User: The target is Gp104, and I have a starting binder to improve.
Target sequence: MRQWEVYVDGSYNVKTEVYGGAYLASCAELSEGAFQNSFSANKPDWVGSRNVSGELGAVILFLKTNMELSLLESGDEVIFYYDYTGIQKWADDEWKANKVPSKVYKQYIEMVRSKGISIRFEKVKAHTGVELNETVDNLAKKAVGIE
Starting binder sequence: QESEAFRRRFAGRPDDSFPLSEEQASQLGLFGFLDPDGSPDPPGTEIEVHLDLRGMAKLAKDNPKLRRFAERAADELEETDPEQSREIREILAQ

Here is the predicted structure of the unmutated complex.
């Protein structure tokens, strides 16, 4: 039984109309269990939500890749450290998912939870996680070509 | 609120990541990863995924799926980034 801590962030390049996201993942049960991944995309129904689509996509990317590689399995827990309030609100049915990105995201969270994986959310505060927030923010910006 | 061990694991870490090949994206089930039913993306859709292959390879010791994925990634990198290919293989040999 593993606990994953995952910092997520999104970004958007107005010049290229590309959104993207990044995550930093760490598992305390694994002494070498830390890595960072990112993505960029231009899916038409997602691009309008800009950096929000990036942050939602970062959550989905972590869940999908780690499940496919057996790094995340039934009985495990994930704690997502996030900035945008909808990351938690849509996942926990506190906001109605009205657009494609939030609908897909909510469906994904529901599917993962149905497989016996626990998902919790912690909103990042400015006085804590500054270095990790800066790292994941820079990675998301790089993914969309800003830096 | 956040783990001190988490912070230490990322302090001073190199920013090395690689775009996935089409074969690697398929192996991870990433075609249409922003679509829960796995439908193909519309024509003209571009998605790039960048992985911290060195960081992930360190977890391959007891994970055959991850080991096989990292080995294939090292094979693909031999011509485009031979330094990273070698580093991944060294990690896998531990």
């Amino acid at each position: 039984m593993r606990q994953w801590e995952v910092y997520v962030d999104g970004s958007y390049n107005v010049k290229t109309e590309v959104y993207g996201g990044a995550y930093l993942a760490s598992c305390a049960e694994l002494s070498e269990g830390a890595f960072q991944n990112s993505f960029s995309a231009n899916k038409p129904d997602w691009v309008g939500s800009r950096n929000v689509s990036g942050e939602l996509g970062a959550v989905i990317l972590f869940l999908k890749t780690n499940m496919e590689l057996s790094l995340l399995e039934s009985g495990d827990e994930v704690i997502f450290y996030y900035d945008y309030t909808g990351i938690q609100k849509w996942a926990d049915d506190e906001w109605k998912a009205n657009k494609v990105p939030s609908k897909v995201y909510k469906q994904y969270i529901e599917m993962v939870r149905s497989k016996g994986i626990s998902i919790r959310f912690e909103k990042v505060k400015a006085h804590t996680g500054v270095e990790l927030n800066e790292t994941v923010d820079n990675l998301a910006k790089k993914a969309v070509g800003i830096e | 609120q956040e783990s001190e061990a988490f912070r230490r694991r990322f302090a001073g870490r190199p920013d090395d990541s690689f775009p996935l090949s089409e074969e690697q994206a398929s192996q991870l089930g990433l075609f249409g990863f922003l679509d829960p039913d796995g439908s193909p993306d519309p024509p003209g859709t571009e998605i790039e995924v960048h992985l911290d292959l060195r960081g992930m390879a360190k977890l391959a010791k007891d994970n055959p799926k991850l080991r096989r994925f990292a080995e294939r990634a090292a094979d693909e990198l031999e011509e485009t980034d031979p330094e990273q290919s070698r580093e991944i293989r060294e990690i896998l040999a531990q």
The structures and the verdicts on binding here all come from computation, not from measurement. The first round makes two changes to the binder, D52L and N63H. Is predicted binding to the target enhanced by the D52L, N63H variant?

Model: In the starting design, D52 sits in a loop against the target's F35 and Q36. Its side chain hydrogen-bonds to the backbone of Q36, and its own backbone bonds to Q36 and N37. N63, in another loop, hydrogen-bonds to the backbone of the target's L69. As for the outcome: no, binding is predicted to be greatly diminished, so the start remains the incumbent. The model can't place either new residue with confidence. Leucine's side chain can't form hydrogen bonds, which may be part of the trouble, but the two changes can't be separated.

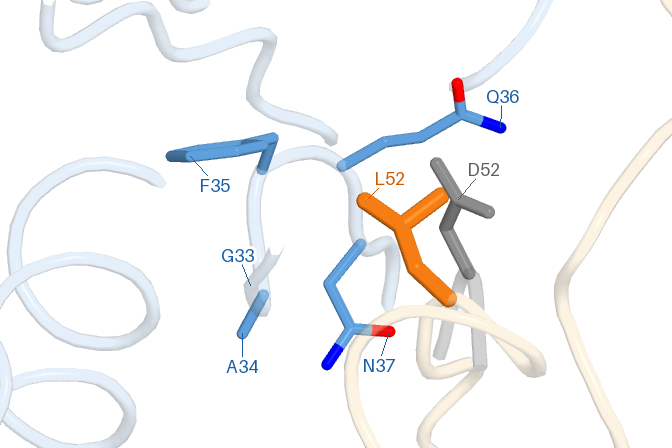
D52L, with the old side chain in gray, the new one in orange and the target's G33, A34, F35, Q36 and N37 in blue. The close-ups each come from a single predicted structure, whose polar contacts are dashed; the text goes by what most predictions agree on, which may be fewer bonds.

User: Next is R9F, on its own. Explain what it does to the predicted binding of the binder.

Model: R9 is in the first helix. Its side chain hydrogen-bonds to the target's S26 and to the backbone of C27, L30, S31 and G33, and it rests on A34. The change is predicted to leave binding about the same, so it isn't adopted. F9 gives up all those hydrogen bonds and packs against A34, F35 and Q36 instead. Aromatic packing probably makes up for the lost polar contacts.

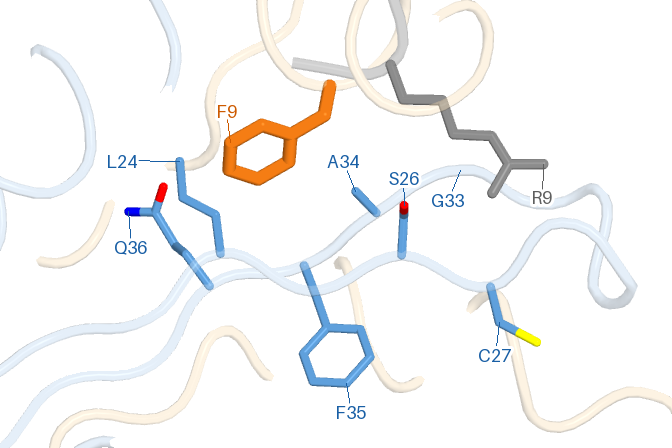
R9F beside the target's L24, S26, C27, G33, A34, F35 and Q36.

User: The next round is F6M. Would that variant be a stronger or a weaker candidate for binding the target?

Model: F6, also in the first helix, packs against the target's E5, Y7, L24, A25, S26 and L132. The variant is stronger, by prediction, and F6M is carried forward in the new incumbent. M6 touches the same target residues as F6 did, so its own contacts don't explain the gain. Elsewhere, the binder's D15 now reaches L139 and its L30 reaches L61. Methionine is nonpolar too, which at least fits this mostly greasy patch.

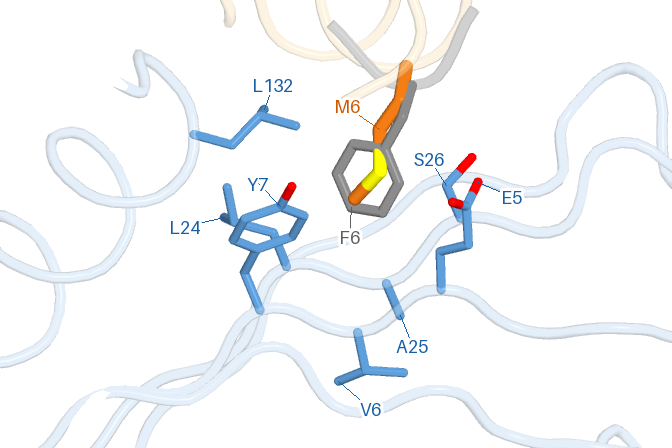
F6M among the target's E5, V6, Y7, L24, A25, S26 and L132.

User: On that incumbent, the round tries E46F. Is it likely to make the binder stickier toward the target?

Model: E46 is in the loop leading into the binder's strand, and it bonds to the target's N42 through its backbone alone. The change likely leaves stickiness as it was, according to the model, so E46 stays. F46 keeps those backbone bonds and adds packing on V18, S40, A41 and N42. The extra greasy contact brings no predicted benefit, and the contacts don't say why.

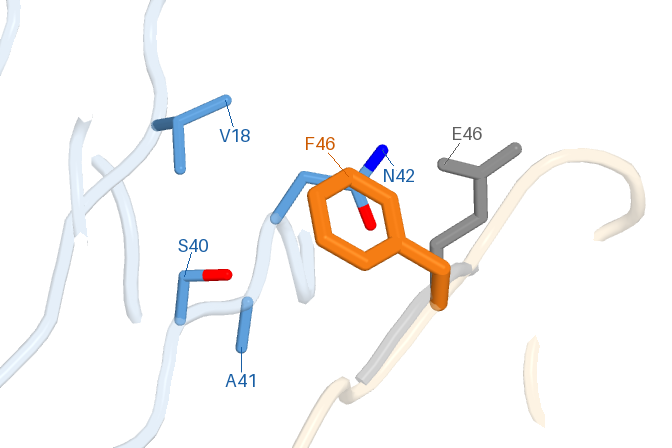
E46F near the target's V18, S40, A41 and N42.

User: One residue earlier, the change is T45S. How does it alter predicted affinity for the target?

Model: T45 lies in the same loop and packs against the target's K43. The change probably leaves affinity where it was, and the incumbent stands. S45 only grazes N42, K43 and P44. Serine is slightly smaller than threonine, so a lighter touch is unsurprising, and this contact appears to matter little.

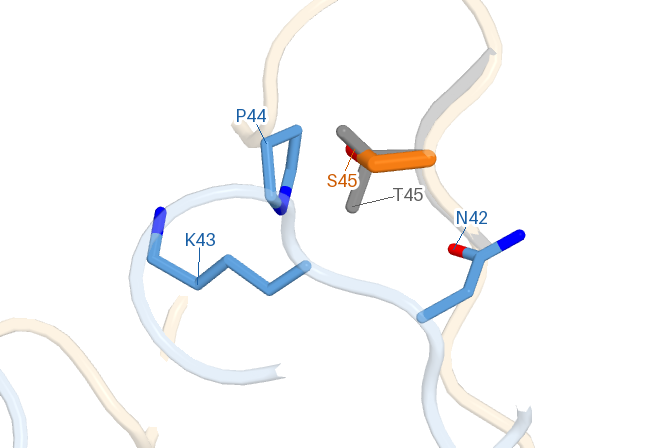
T45S beside the target's N42, K43 and P44.

User: This round pairs R13E with V49H. Does predicted binding survive the two intact?

Model: R13, in the loop after the first helix, hydrogen-bonds through its side chain to the backbone of the target's A34. V49, in the strand, packs on L61. Binding doesn't survive intact: it is predicted to weaken, and neither change is kept. E13 has no steady contact with the target, and H49 only brushes S38, F39 and L61. The binder's R9 also loses some of its hydrogen bonds. Reversing the charge at 13 and putting a more polar side chain against L61 may both hurt, but the round doesn't separate them.

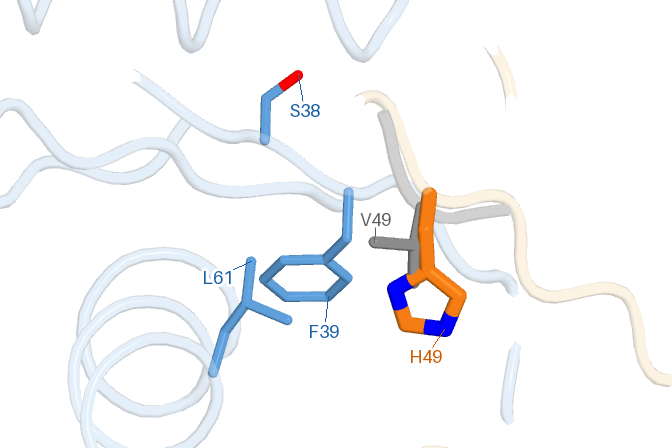
V49H against the target's S38, F39 and L61.

User: R9 comes up again, now as R9Y together with G55Y. Is predicted binding enhanced by this variant?

Model: R9 still makes its hydrogen bonds to S26 and to the backbone of the target's 27–33 loop. G55, at the third helix, lightly touches E32 and A34. Binding isn't enhanced; it is predicted to be much diminished, and the incumbent holds. Y9 packs on G33 and A34 and hydrogen-bonds to the backbone of A34, while Y55 packs on G33, A34 and F35. Those contacts look reasonable, so they don't explain so large a drop. R9F was tolerated alone, so an aromatic at 9 isn't necessarily the fault. The bulk added at G55 is a suspect, not a proven cause.

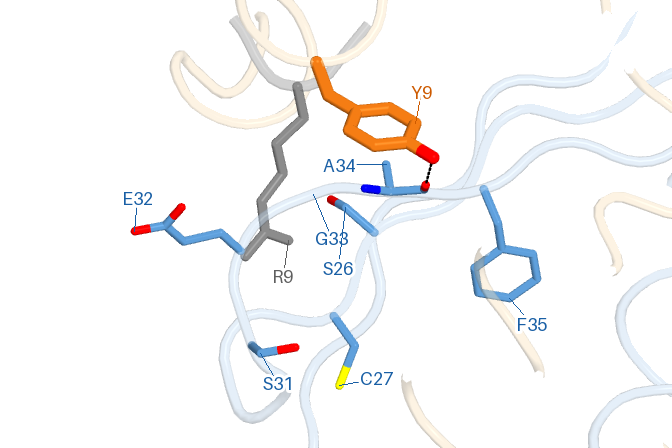
R9Y near the target's S26, C27, S31, E32, G33, A34 and F35.

User: Now F69M, in the binder's last helix. Explain what it does to predicted binding.

Model: The binder's F69 packs on the target's L69. The change is predicted to leave binding unchanged, so F69 stays. M69 makes no steady contact with the target, which suggests that this edge of the interface contributes little.

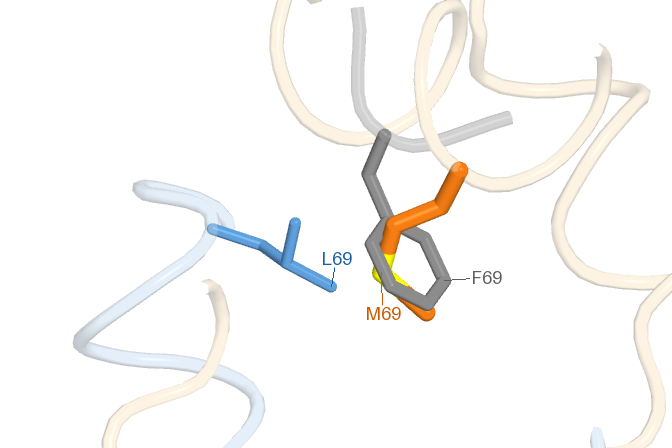
F69M beside the target's L69.

User: The next round combines E2P and T45V. Would the variant be a stronger or a weaker candidate for binding?

Model: E2, near the start of the chain, has no steady contact with the target, and T45 packs on K43. The prediction is stronger, and both changes join F6M in the new incumbent. P2 now packs on the target's Y7, Y81 and L132. Beside it, the backbone of Q1 bonds to Y81, and S3 bonds to E5. V45 still packs on K43. Nonpolar proline suits that greasy patch, so the new contacts at the chain's start are the likelier source of the gain, but T45V isn't tested alone.

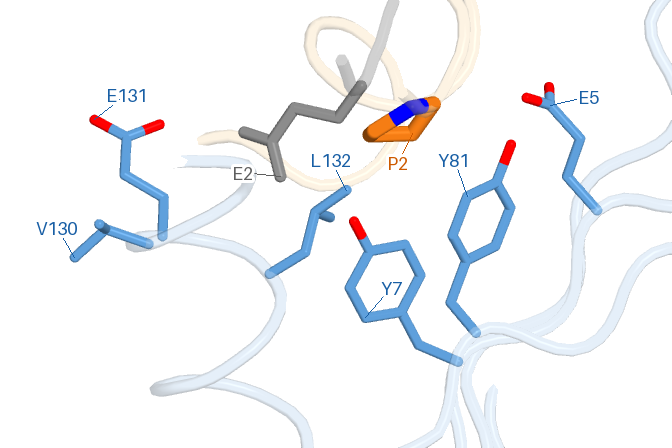
E2P among the target's E5, Y7, Y81, V130, E131 and L132.

User: From there, the changes are H50Y and L59P. Are they likely to make the binder stickier toward the target?

Model: H50, in the strand, pairs backbone to backbone with the target's S38. L59, in the third helix, packs on L30, E32, G33, F35 and L71. The pair likely makes the binder less sticky, by prediction, and is dropped. Y50 keeps its backbone pairing and adds packing on S38, F39 and A143, while P59 keeps only E32 and F35. Proline is smaller than leucine and tends to disrupt helices, so L59P is the natural suspect, though this round alone can't settle it.

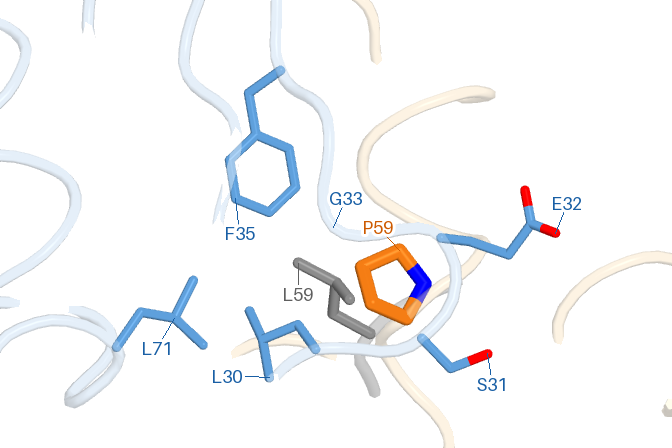
L59P near the target's L30, S31, E32, G33, F35 and L71.

User: This round goes back to position 2, with P2K alongside Q27I. How do they change predicted affinity?

Model: P2 packs on the target's Y7, Y81 and L132, and Q27, in the second helix, just grazes E68. Together the changes probably lower affinity, so P2 and Q27 stay. K2 hydrogen-bonds to the target's Q3 and packs on E5, but the neighboring bonds from Q1 to Y81 and from S3 to E5 disappear. I27 touches E68 as lightly as Q27 did. That points toward P2K, where a charged side chain replaces a nonpolar one on a greasy patch, but doesn't prove it.

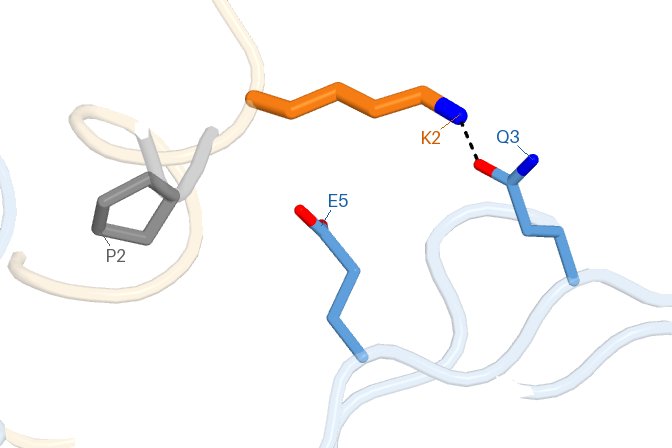
P2K near the target's Q3 and E5, with the old binder laid onto the new pose.

User: H50Y returns, this time with L51F. Does predicted binding survive intact?

Model: H50 pairs with the backbone of S38, and its neighbor L51 packs on the target's N37. Yes, binding is predicted to stay intact, but it doesn't improve, so the incumbent is unchanged. Y50 again adds packing on S38, F39 and A143, and F51 touches N37 and T65. The larger aromatics fit here without any predicted advantage. Because H50Y is tolerated in this pairing, L59P looks more suspect in the earlier one.

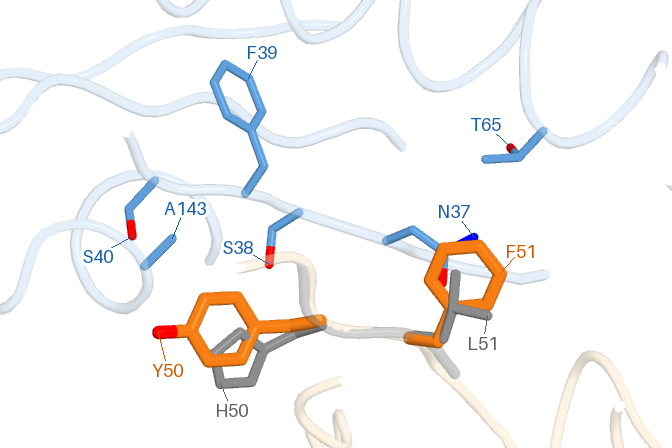
H50Y and L51F beside the target's N37, S38, F39, S40, T65 and A143.

User: Now H50Y is paired with P36F. Is predicted binding enhanced by this variant?

Model: P36, in a loop, packs on the target's V104, and H50 has its backbone pairing with S38. Binding is not enhanced; it is predicted to be essentially unaltered, and neither change is adopted. F36 moves its packing to Q107, Y108 and M111, and Y50 packs on S38 and A143. One set of contacts seems to replace another at no net gain.

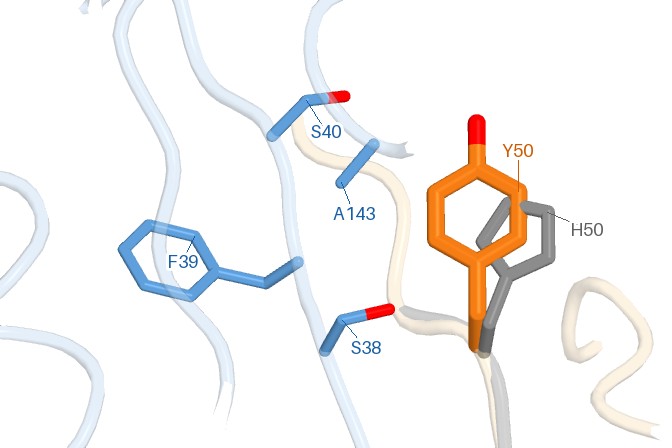
H50Y near the target's S38, F39, S40 and A143.

User: The next pair is R9E and N63M. Explain what they do to the binding of the binder.

Model: R9 has its hydrogen bonds to S26 and the backbone of the 27–33 loop, plus packing on A34. N63 hydrogen-bonds to the backbone of the target's L69. The pair is predicted to impair binding, and the incumbent stays. E9 keeps only the packing on A34, and M63 trades its hydrogen bond for packing on L30 and L71. R9F also loses the hydrogen bonds but gains aromatic packing, whereas glutamate reverses the charge and gains nothing in return. That may explain the drop, though N63M could share the blame.

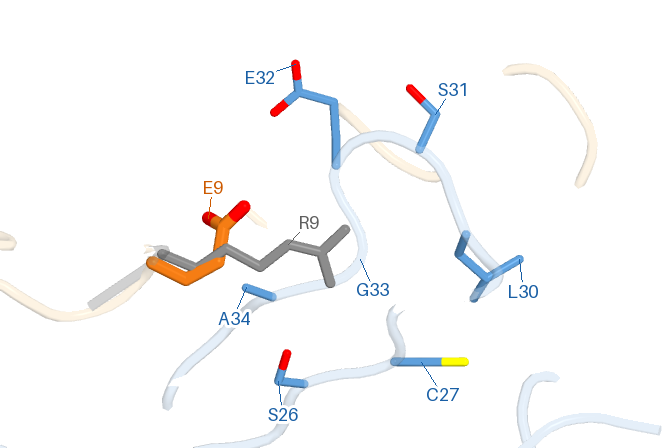
R9E near the target's S26, C27, L30, S31, E32, G33 and A34.

User: This round changes F10L and L34E. Would the variant be a stronger or a weaker candidate?

Model: F10, in the first helix, packs on the target's L24, A25, A34, F35 and L132. L34, in a loop, packs on Y19, K43 and W46. The variant is weaker, by prediction, and is not carried forward. L10 keeps only L24 and A34. E34 keeps its packing and adds a hydrogen bond to Y19. The smaller, non-aromatic leucine covers less of the greasy patch, a plausible reason, but a charge beside W46 may also cost something.

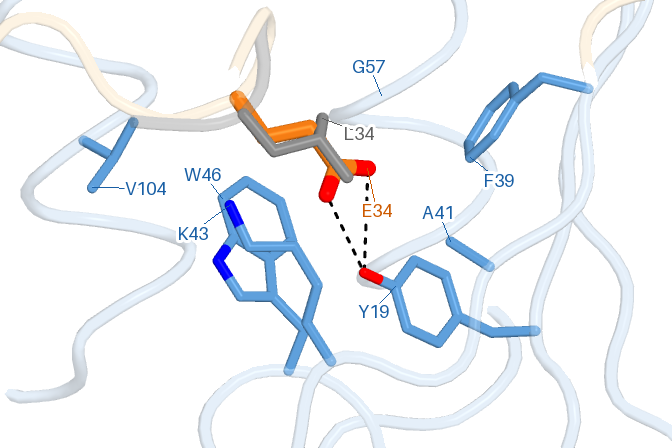
L34E near the target's Y19, F39, A41, K43, W46, G57 and V104.

User: Which design is the overall best, and what does this target want from a binder?

Model: The best is the incumbent carrying F6M, E2P and T45V, which is predicted to bind better than the start.
Final binder sequence: QPSEAMRRRFAGRPDDSFPLSEEQASQLGLFGFLDPDGSPDPPGVEIEVHLDLRGMAKLAKDNPKLRRFAERAADELEETDPEQSREIREILAQ

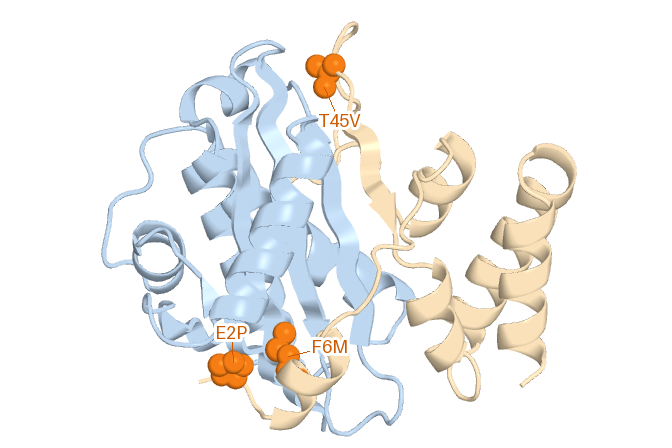
The whole final complex, with the target in pale blue, the binder in pale orange and the side chains that differ from the start as orange spheres.

The predictions favor nonpolar side chains where the binder's first helix and the residues before it meet the target's Y7, L24, Y81 and L132. M6 does better than phenylalanine there, and proline at 2 looks better than glutamate or lysine, though each change at 2 came with another. F10 and L34 also seem worth keeping, but they were only changed together.

At position 9, the predictions favor arginine, with its hydrogen bonds, or phenylalanine, with its packing. Glutamate is best avoided, and tyrosine is doubtful, though each was tried with a partner. Keeping D52, R13, V49, L59 and N63 is the cautious choice, since every variant that changed them was predicted to be worse, always in company. Proline inside the third helix and added bulk at G55 are risks to avoid.

The binder's strand and its flanking loops line up with the target through backbone bonds from E46, E48, H50 and D52, so some side chains there can vary: E46F and T45S cost nothing, nor did H50Y beside L51F or P36F. F69 can also change. More contact isn't enough by itself: several variants gained packing without any predicted improvement.